Our target is the high-potential iron-sulfur protein from an unclassified Rhizobacter.

Here is its sequence: MDLDGNCTRRRFIRLVPAGAVLLAPLAPAKPKPAPPPDPSTYPHLDERDPHAKAVGYVEDATRVDRKAYPKFRAGSTCDNCALYRVAAQPWSECTLFPRKRVAAAGWCDAYVRRAAA

And here is the minibinder we start from: SANERFVRDLLPSMKDWARENIAKGVMAKDIIEALTAMYKVPKKVARDDPELSAEADRSFRDMLREVRAAAQ

Structure prediction before any mutation:
């Protein structure tokens, strides 16, 4: 069985998965998806955007129209809002405006004070 | 439309935000307050589109149900 079995087993050896696996790329079965864009590259929300206007968004809370938005209280800004993703950044994502950045010093009518940790 | 796109992007963002805060252990009361404040936005934007309004309302009610269920 040595030579004849070796010939038959050579055909099985060609089918041995270890050799094929080592020669086949061990790369993932699917290509890795591209990493998501860095949020720091997202455009700033423009105050003139119709949806920004719908909530009274301003880049500077000192410009809030308190008559139109009686909810506003001094000291309320995006930087301390529950919807602001990264505190202490001058511009960061807000839950209300996916893939855009709002001004830390800004405010809008959806403002909610961030809860204590 | 721009309104449909905006609402369609916003509702999942609100849902993800709620789930993140549930996982962080934020009190359900605080999550509900924030979702309620956020919901004013899609409600206002969709006010002239009955189908979009119904979609937004249904999504908001589902979010509140999920938050309450997580709090037991």
């Amino acid at each position: 069985m040595d030579l004849d079995g070796n010939c038959t087993r050579r055909r099985f050896i060609r089918l041995v998965p270890a050799g094929a696996v080592l020669l086949a790329p061990l790369a993932p079965a699917k290509p890795k998806p591209a990493p998501p864009p860095d949020p720091s590259t997202y455009p700033h929300l423009d105050e003139r955007d119709p949806h920004a206007k719908a909530v009274g968004y301003v880049e500077d809370a000192t410009r809030v129209d308190r008559k139109a938005y009686p909810k506003f209280r001094a000291g309320s800004t995006c930087d301390n809002c529950a919807l602001y993703r990264v505190a202490a950044q001058p511009w960061s994502e807000c839950t209300l405006f996916p893939r855009k950045r709002v001004a830390a010093a800004g405010w809008c009518d959806a403002y909610v004070r961030r809860a204590a940790a | 439309s721009a309104n449909e796109r905006f609402v369609r992007d916003l509702l999942p963002s609100m849902k993800d935000w709620a789930r993140e805060n549930i996982a962080k252990g934020v009190m359900a009361k605080d999550i509900i307050e924030a979702l309620t404040a956020m919901y004013k936005v899609p409600k206002k934007v969709a006010r002239d589109d009955p189908e979009l309004s119904a979609e937004a309302d249904r999504s908001f009610r589902d979010m509140l149900r999920e938050v309450r269920a997580a709090a037991q």

Every structure and binding outcome that follows is computed, and none has been measured.

## Step 1: F6L and D9Y

In silico, F6L with D9Y should sharply lower affinity for the target. In the binder's first helix, F6 rests against the target's H51 and F97, while D9 forms a salt bridge with the target's R99. The variant gives up both the ring and the charge, and can no longer be placed reliably on the target. Either loss could be responsible. We keep the starting design.

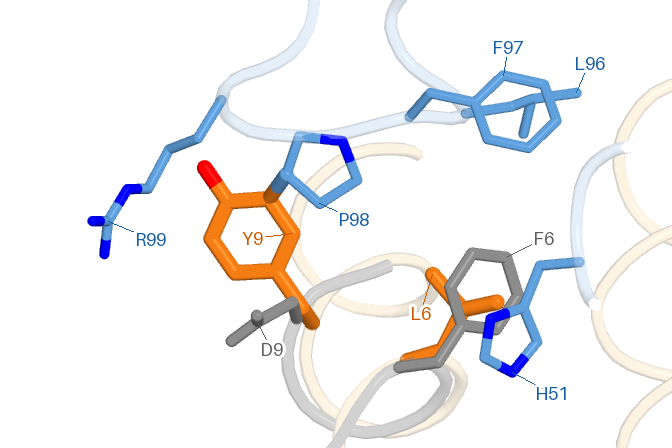
Here are F6L and D9Y near target residues H51, F97 and R99, with old side chains in gray, new ones in orange and the target's in blue. The close-ups each come from a single predicted structure, whose polar contacts are dashed; the text follows the consensus of the predictions, so the two can differ.

## Step 2: F6Y and A34P

For F6Y with A34P, the predicted change in binding is an increase. Tyrosine keeps the ring against the target's H51 and F97 and adds a hydrogen bond to the backbone of its L96. In the binder's second helix, proline keeps alanine's contact with target V112 and also reaches target A82. Nearby, binder D30 and E33 now meet target A115 and V112, respectively. We can't divide the credit, and both mutations enter the running best.

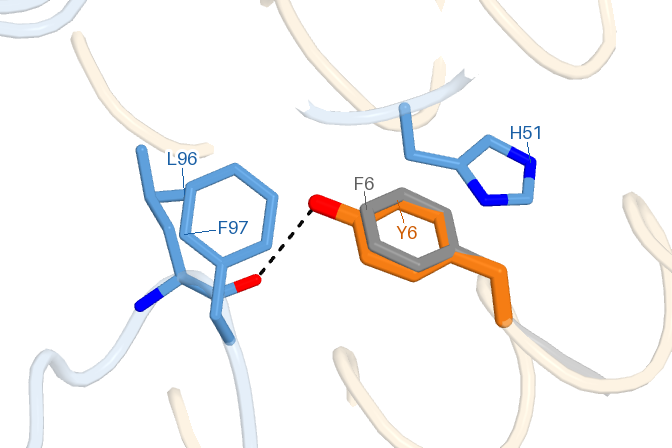
This is F6Y beside the target's H51, L96 and F97.

## Step 3: A2V and L10S

The A2V, L10S variant looks like a worse binder than the running best in the prediction. In the first helix, V2 sits closer against target H51, but S10 only grazes target L96, where leucine was nestled. Binder S13 and M14 pick up contacts, while D30 and E33 lose theirs. A small polar serine probably covers this greasy spot poorly. We keep neither mutation.

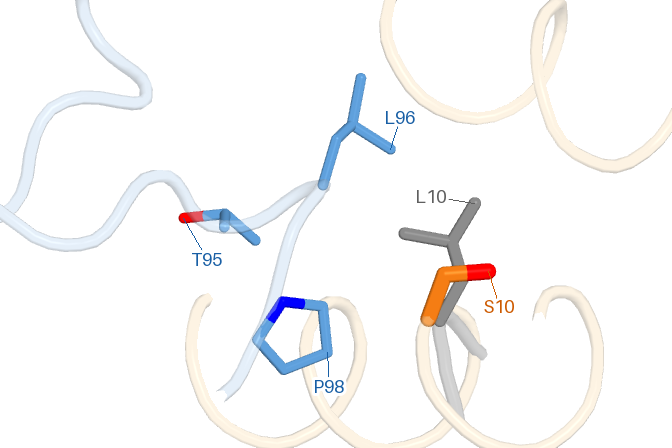
We see L10S with the target's T95, L96 and P98.

## Step 4: M38D and K44L

By computation, M38D with K44L should greatly reduce affinity. From the second helix, M38 lies across the target's L83, T95 and L96, and K44 hydrogen-bonds to the backbone of target A54. The variant has no dependable bound arrangement. Burying a charged aspartate in a largely nonpolar patch is a likely cause, though this step doesn't isolate it. The running best stands.

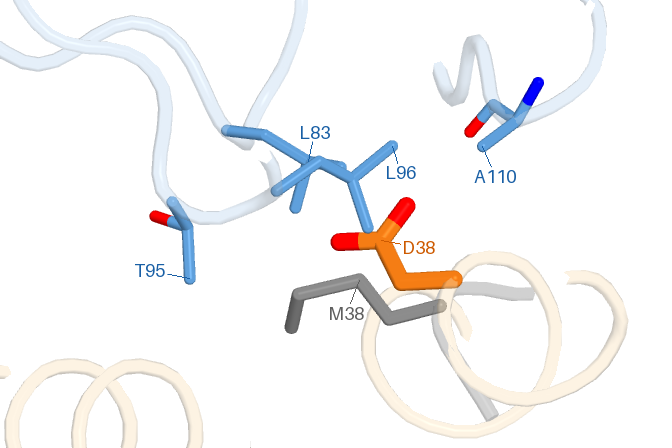
With the variant laid onto the earlier design's pose, M38D appears among target residues L83, T95, L96 and A110.

## Step 5: K44L and V45L

For K44L with V45L, the predicted change in binding is essentially none. L44 gives up the hydrogen bond to target A54, L45 touches target H51 as valine did, and binder V41 slips off target V55. So the lysine's bond seems dispensable, which points to M38D as the trouble in the previous step. We leave the running best alone.

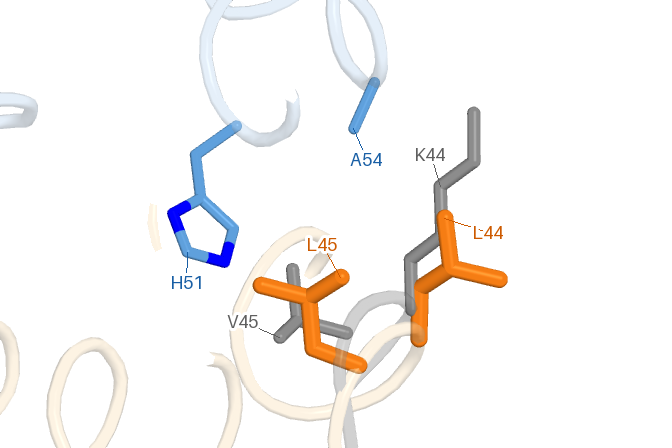
Here V45L and K44L are drawn with the target's H51 and A54.

## Step 6: Y6D and D30A

As modelled, the Y6D, D30A variant looks like a far worse binder than the running best. No trustworthy complex emerges. Aspartate removes the ring that lay against target H51 and F97, and alanine trims the side chain that met target A115. I suspect the ring, since step 1 also removes it, but both steps carry a second mutation. We discard the pair.

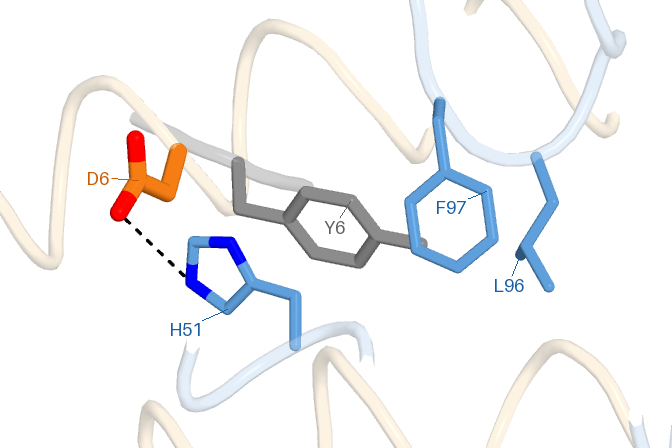
This view shows Y6D with target residues H51, L96 and F97.

## Step 7: A2V and V41T

In silico, A2V with V41T should lower affinity. Binder position 2 only brushes target H51, before and after. In the second helix, V41 touches the target's V55 and L96, whereas threonine keeps only V55. Trading a methyl for a hydroxyl plausibly suits these hydrophobic neighbors badly, although A2V may contribute. Neither goes forward.

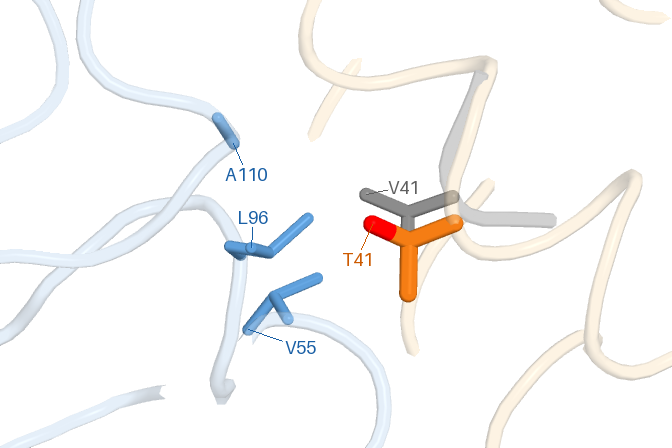
V41T is shown alongside the target's V55, L96 and A110.

## Step 8: L10M and V45T

For L10M with V45T, the computed change in binding is a decrease. Methionine still reaches target L96, but T45 hardly meets target H51. Binder K44 also loses its bond to target A54, and binder E33 leaves target V112. A polar threonine may loosen the second helix's hold, or flexible methionine may be a poorer fit than leucine. We stay with the running best.

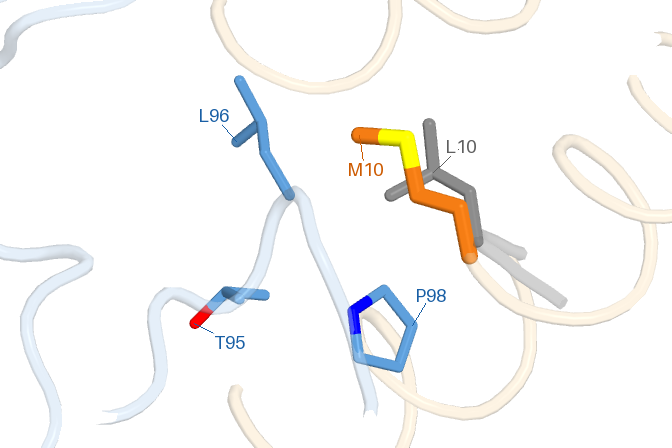
Here is L10M next to target residues T95, L96 and P98.

## Step 9: W17M and P34A

The W17M, P34A variant is predicted to be a much worse binder than the running best. W17, in the first helix, covers the target's L83 and T95 and hydrogen-bonds to the backbone of its A82. Methionine instead meets target E93, T95 and P98, while binder residue 34 moves from target A82 and V112 to A110.

The whole binder shifts: its N3 loses a hydrogen bond to target H51, and its Y6 lets go of target L96 and F97. Perhaps the broad, rigid tryptophan ring sets the binder's position. We drop both mutations.

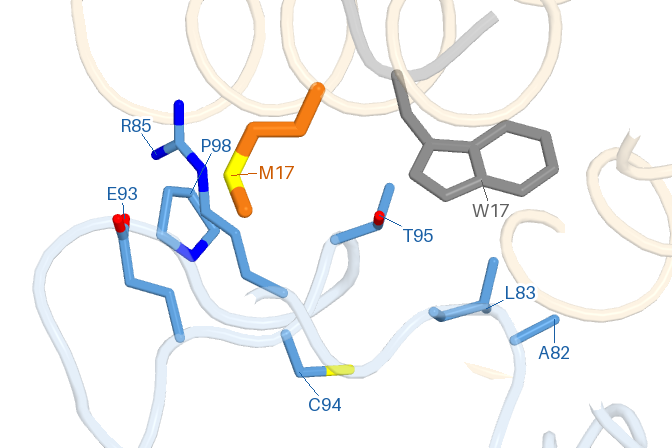
W17M appears with target residues including A82, L83, E93, T95 and P98.

## Step 10: Y6F and E33A

By computation, Y6F with E33A should weaken binding. Phenylalanine stays against target H51 and F97 but has no hydroxyl to offer the backbone of target L96. Alanine gives up E33's contact with target V112, and binder P34 comes away from target A82. With losses on both helices, we can't blame the hydroxyl alone. The running best is unchanged.

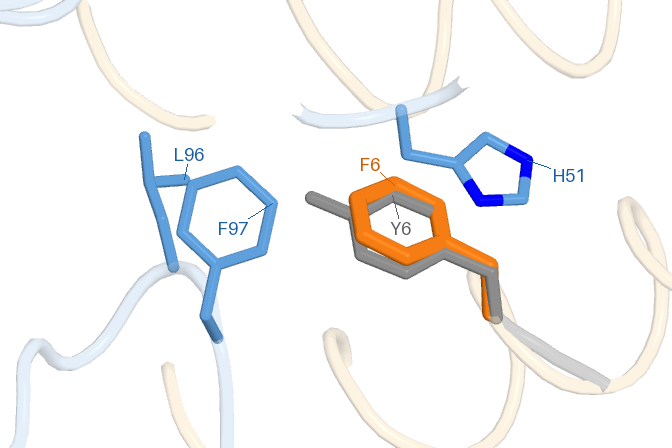
This is Y6F among the target's H51, L96 and F97.

## Step 11: L10V and D30F

For L10V with D30F, the predicted change in binding is a large decrease. The binder moves, so that V10 is off target L96 and just skims target L83, while residue 30 trades target A115 for P50. The salt bridge from binder E20 to target R85 goes too, along with contacts from binder E33 and P34. The shorter valine or the bulky new ring could drive the move, and we keep neither.

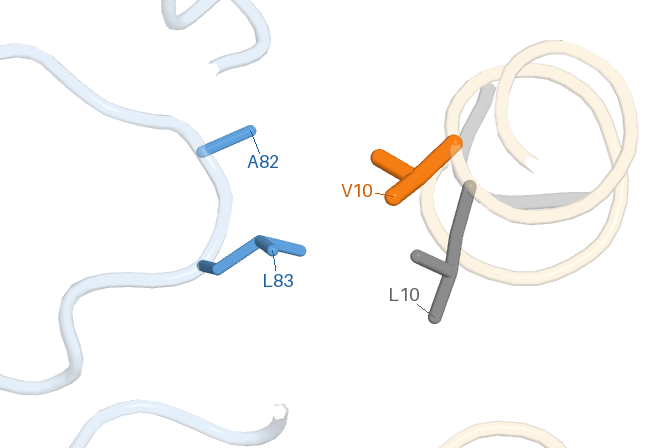
With the old binder laid onto the new pose, we see L10V near target A82 and L83.

## Step 12: D9P and V41L

As modelled, the D9P, V41L variant looks like a far worse binder than the running best. L41 keeps target V55 and L96 and adds F97, and binder L10 gains target P98. But P9 loses the salt bridge to target R99, and proline, lacking a backbone amide hydrogen, tends to disturb the middle of a helix. Those costs probably outweigh the extra packing, and we set the variant aside.

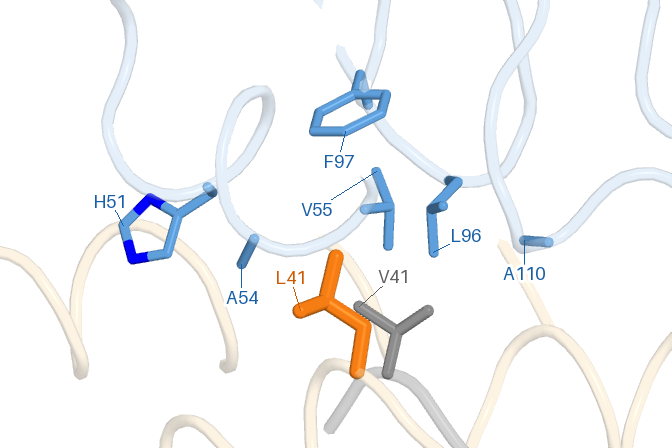
V41L is drawn with target residues including V55, L96 and F97.

## Step 13: A18S and P34A

In silico, A18S with P34A should leave affinity about where it is. Position 18, in the binder's first helix, has no lasting contact with the target either way. A34 loses target A82 and only grazes V112, which binder E33 also leaves. These contacts seem to matter little, which suggests that W17M does most of the damage in step 9. The running best keeps A18 and P34.

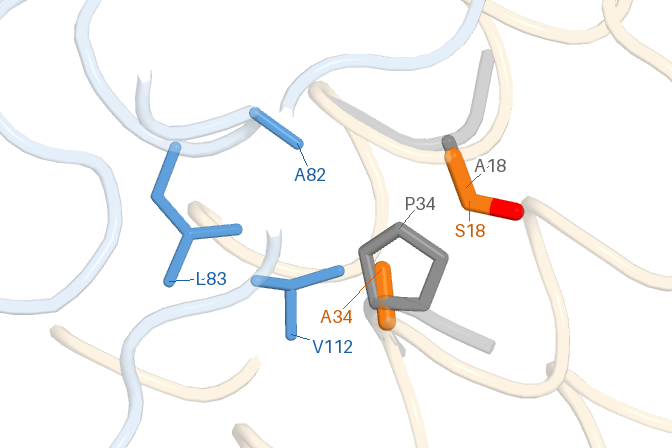
Here are P34A and A18S with the target's A82, L83 and V112.

## Step 14: Y6I and V45T

For Y6I with V45T, the computed change in binding is a steep decrease. Both original residues lean on target H51, with Y6 also engaging target F97 and L96, and the variant finds no convincing placement. V45T appears in the milder setback of step 8, so I infer that branched isoleucine, though hydrophobic, is a poor substitute for a flat ring. Neither mutation stays.

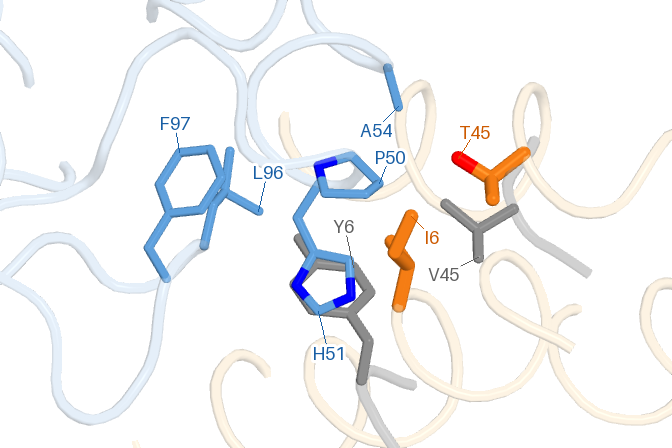
This view shows Y6I and V45T with target residues including H51, A54, L96 and F97.

## Step 15: M27A and P42A

The M27A, P42A variant looks like a better binder than the running best in the prediction. Position 27 is in a binder loop and 42 in the second helix, and neither holds steady contact with the target, before or after. Elsewhere, binder S13 gains target P98, and binder A37 gains target A110. Contacts at the mutated sites don't explain the result, though replacing proline with alanine may let the helix sit more regularly. This becomes the running best.

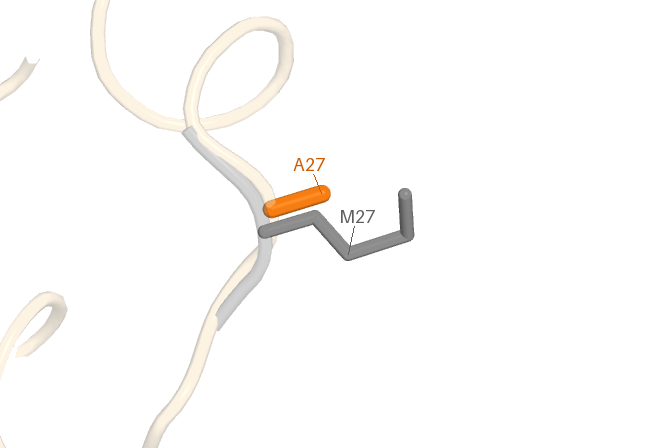
M27A is shown with no target residue close enough to draw.

## Step 16: S13A and V41I

By computation, S13A with V41I should make little difference to affinity. In the first helix, alanine loses serine's hydrogen bond to the backbone of target T95 and only brushes target P98. Isoleucine preserves valine's hydrophobic contacts with target V55 and L96. Either the serine contributes little or the isoleucine compensates. We adopt neither.

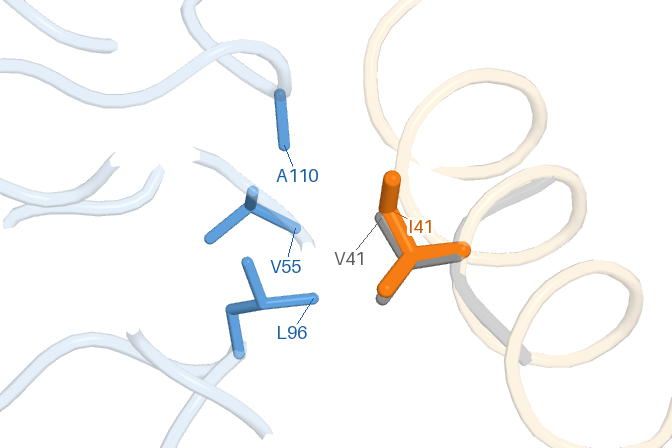
We see V41I beside target residues V55, L96 and A110.

## Step 17: N3H and Y6F

For N3H with Y6F, the predicted change in binding is about nil. Histidine takes over asparagine's hydrogen bond to target H51. Phenylalanine keeps the ring on target H51 and F97 but loses the bond to target L96. So the ring seems to matter more than the hydroxyl, unless histidine is masking a loss. The running best stays as it is.

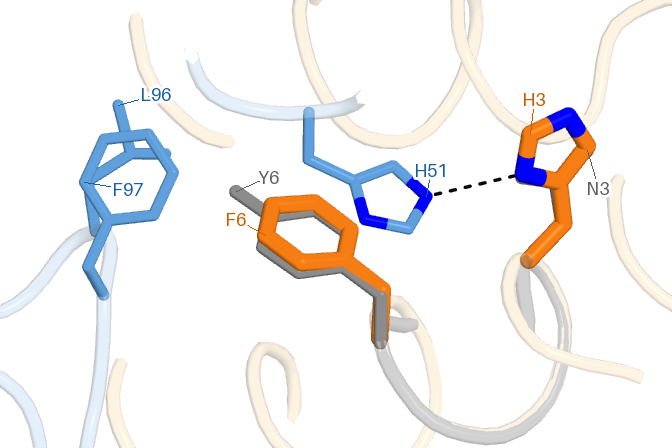
Here are Y6F and N3H near the target's H51, L96 and F97.

## The final design

The best design overall comes from step 15. It carries F6Y, A34P, M27A and P42A, has a confidently modelled interface, and is predicted to bind far better than the starting design.

Here is its sequence: SANERYVRDLLPSMKDWARENIAKGVAAKDIIEPLTAMYKVAKKVARDDPELSAEADRSFRDMLREVRAAAQ

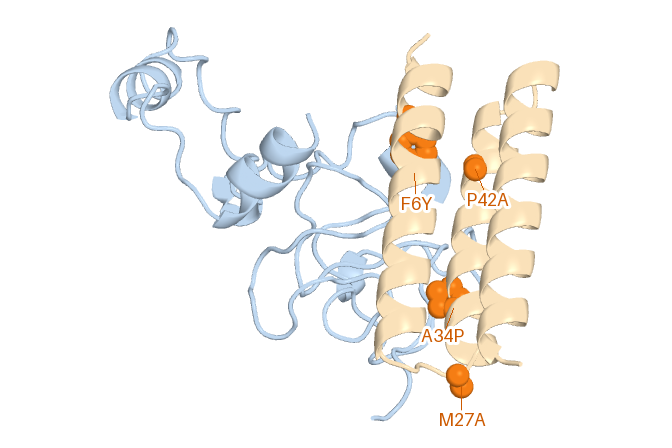
The whole final complex has the target in pale blue and the binder in pale orange, with side chains that differ from the start as orange spheres.

So what does this target want from a binder? Our mutations come in pairs, so the answer is an inference. The predictions favor an aromatic ring at binder position 6, against target H51 and F97, and tryptophan at 17, over target L83 and T95. Around target L96 they favor hydrophobic binder side chains: leucine at 10, methionine at 38, and valine or isoleucine at 41. Valine or leucine at 45 suits target H51.

They also favor keeping the binder's acidic D9 and E20 opposite the target's R99 and R85, though neither salt bridge is tested alone, and the pair of alanines at 27 and 42. Binder positions 3, 13, 18, 34 and 44 appear more forgiving. What the predictions tell us to avoid is losing the ring at 6 or 17, shortening the side chain at 10, putting proline inside the first helix, and bringing polar or charged groups into the hydrophobic positions 10, 38, 41 and 45.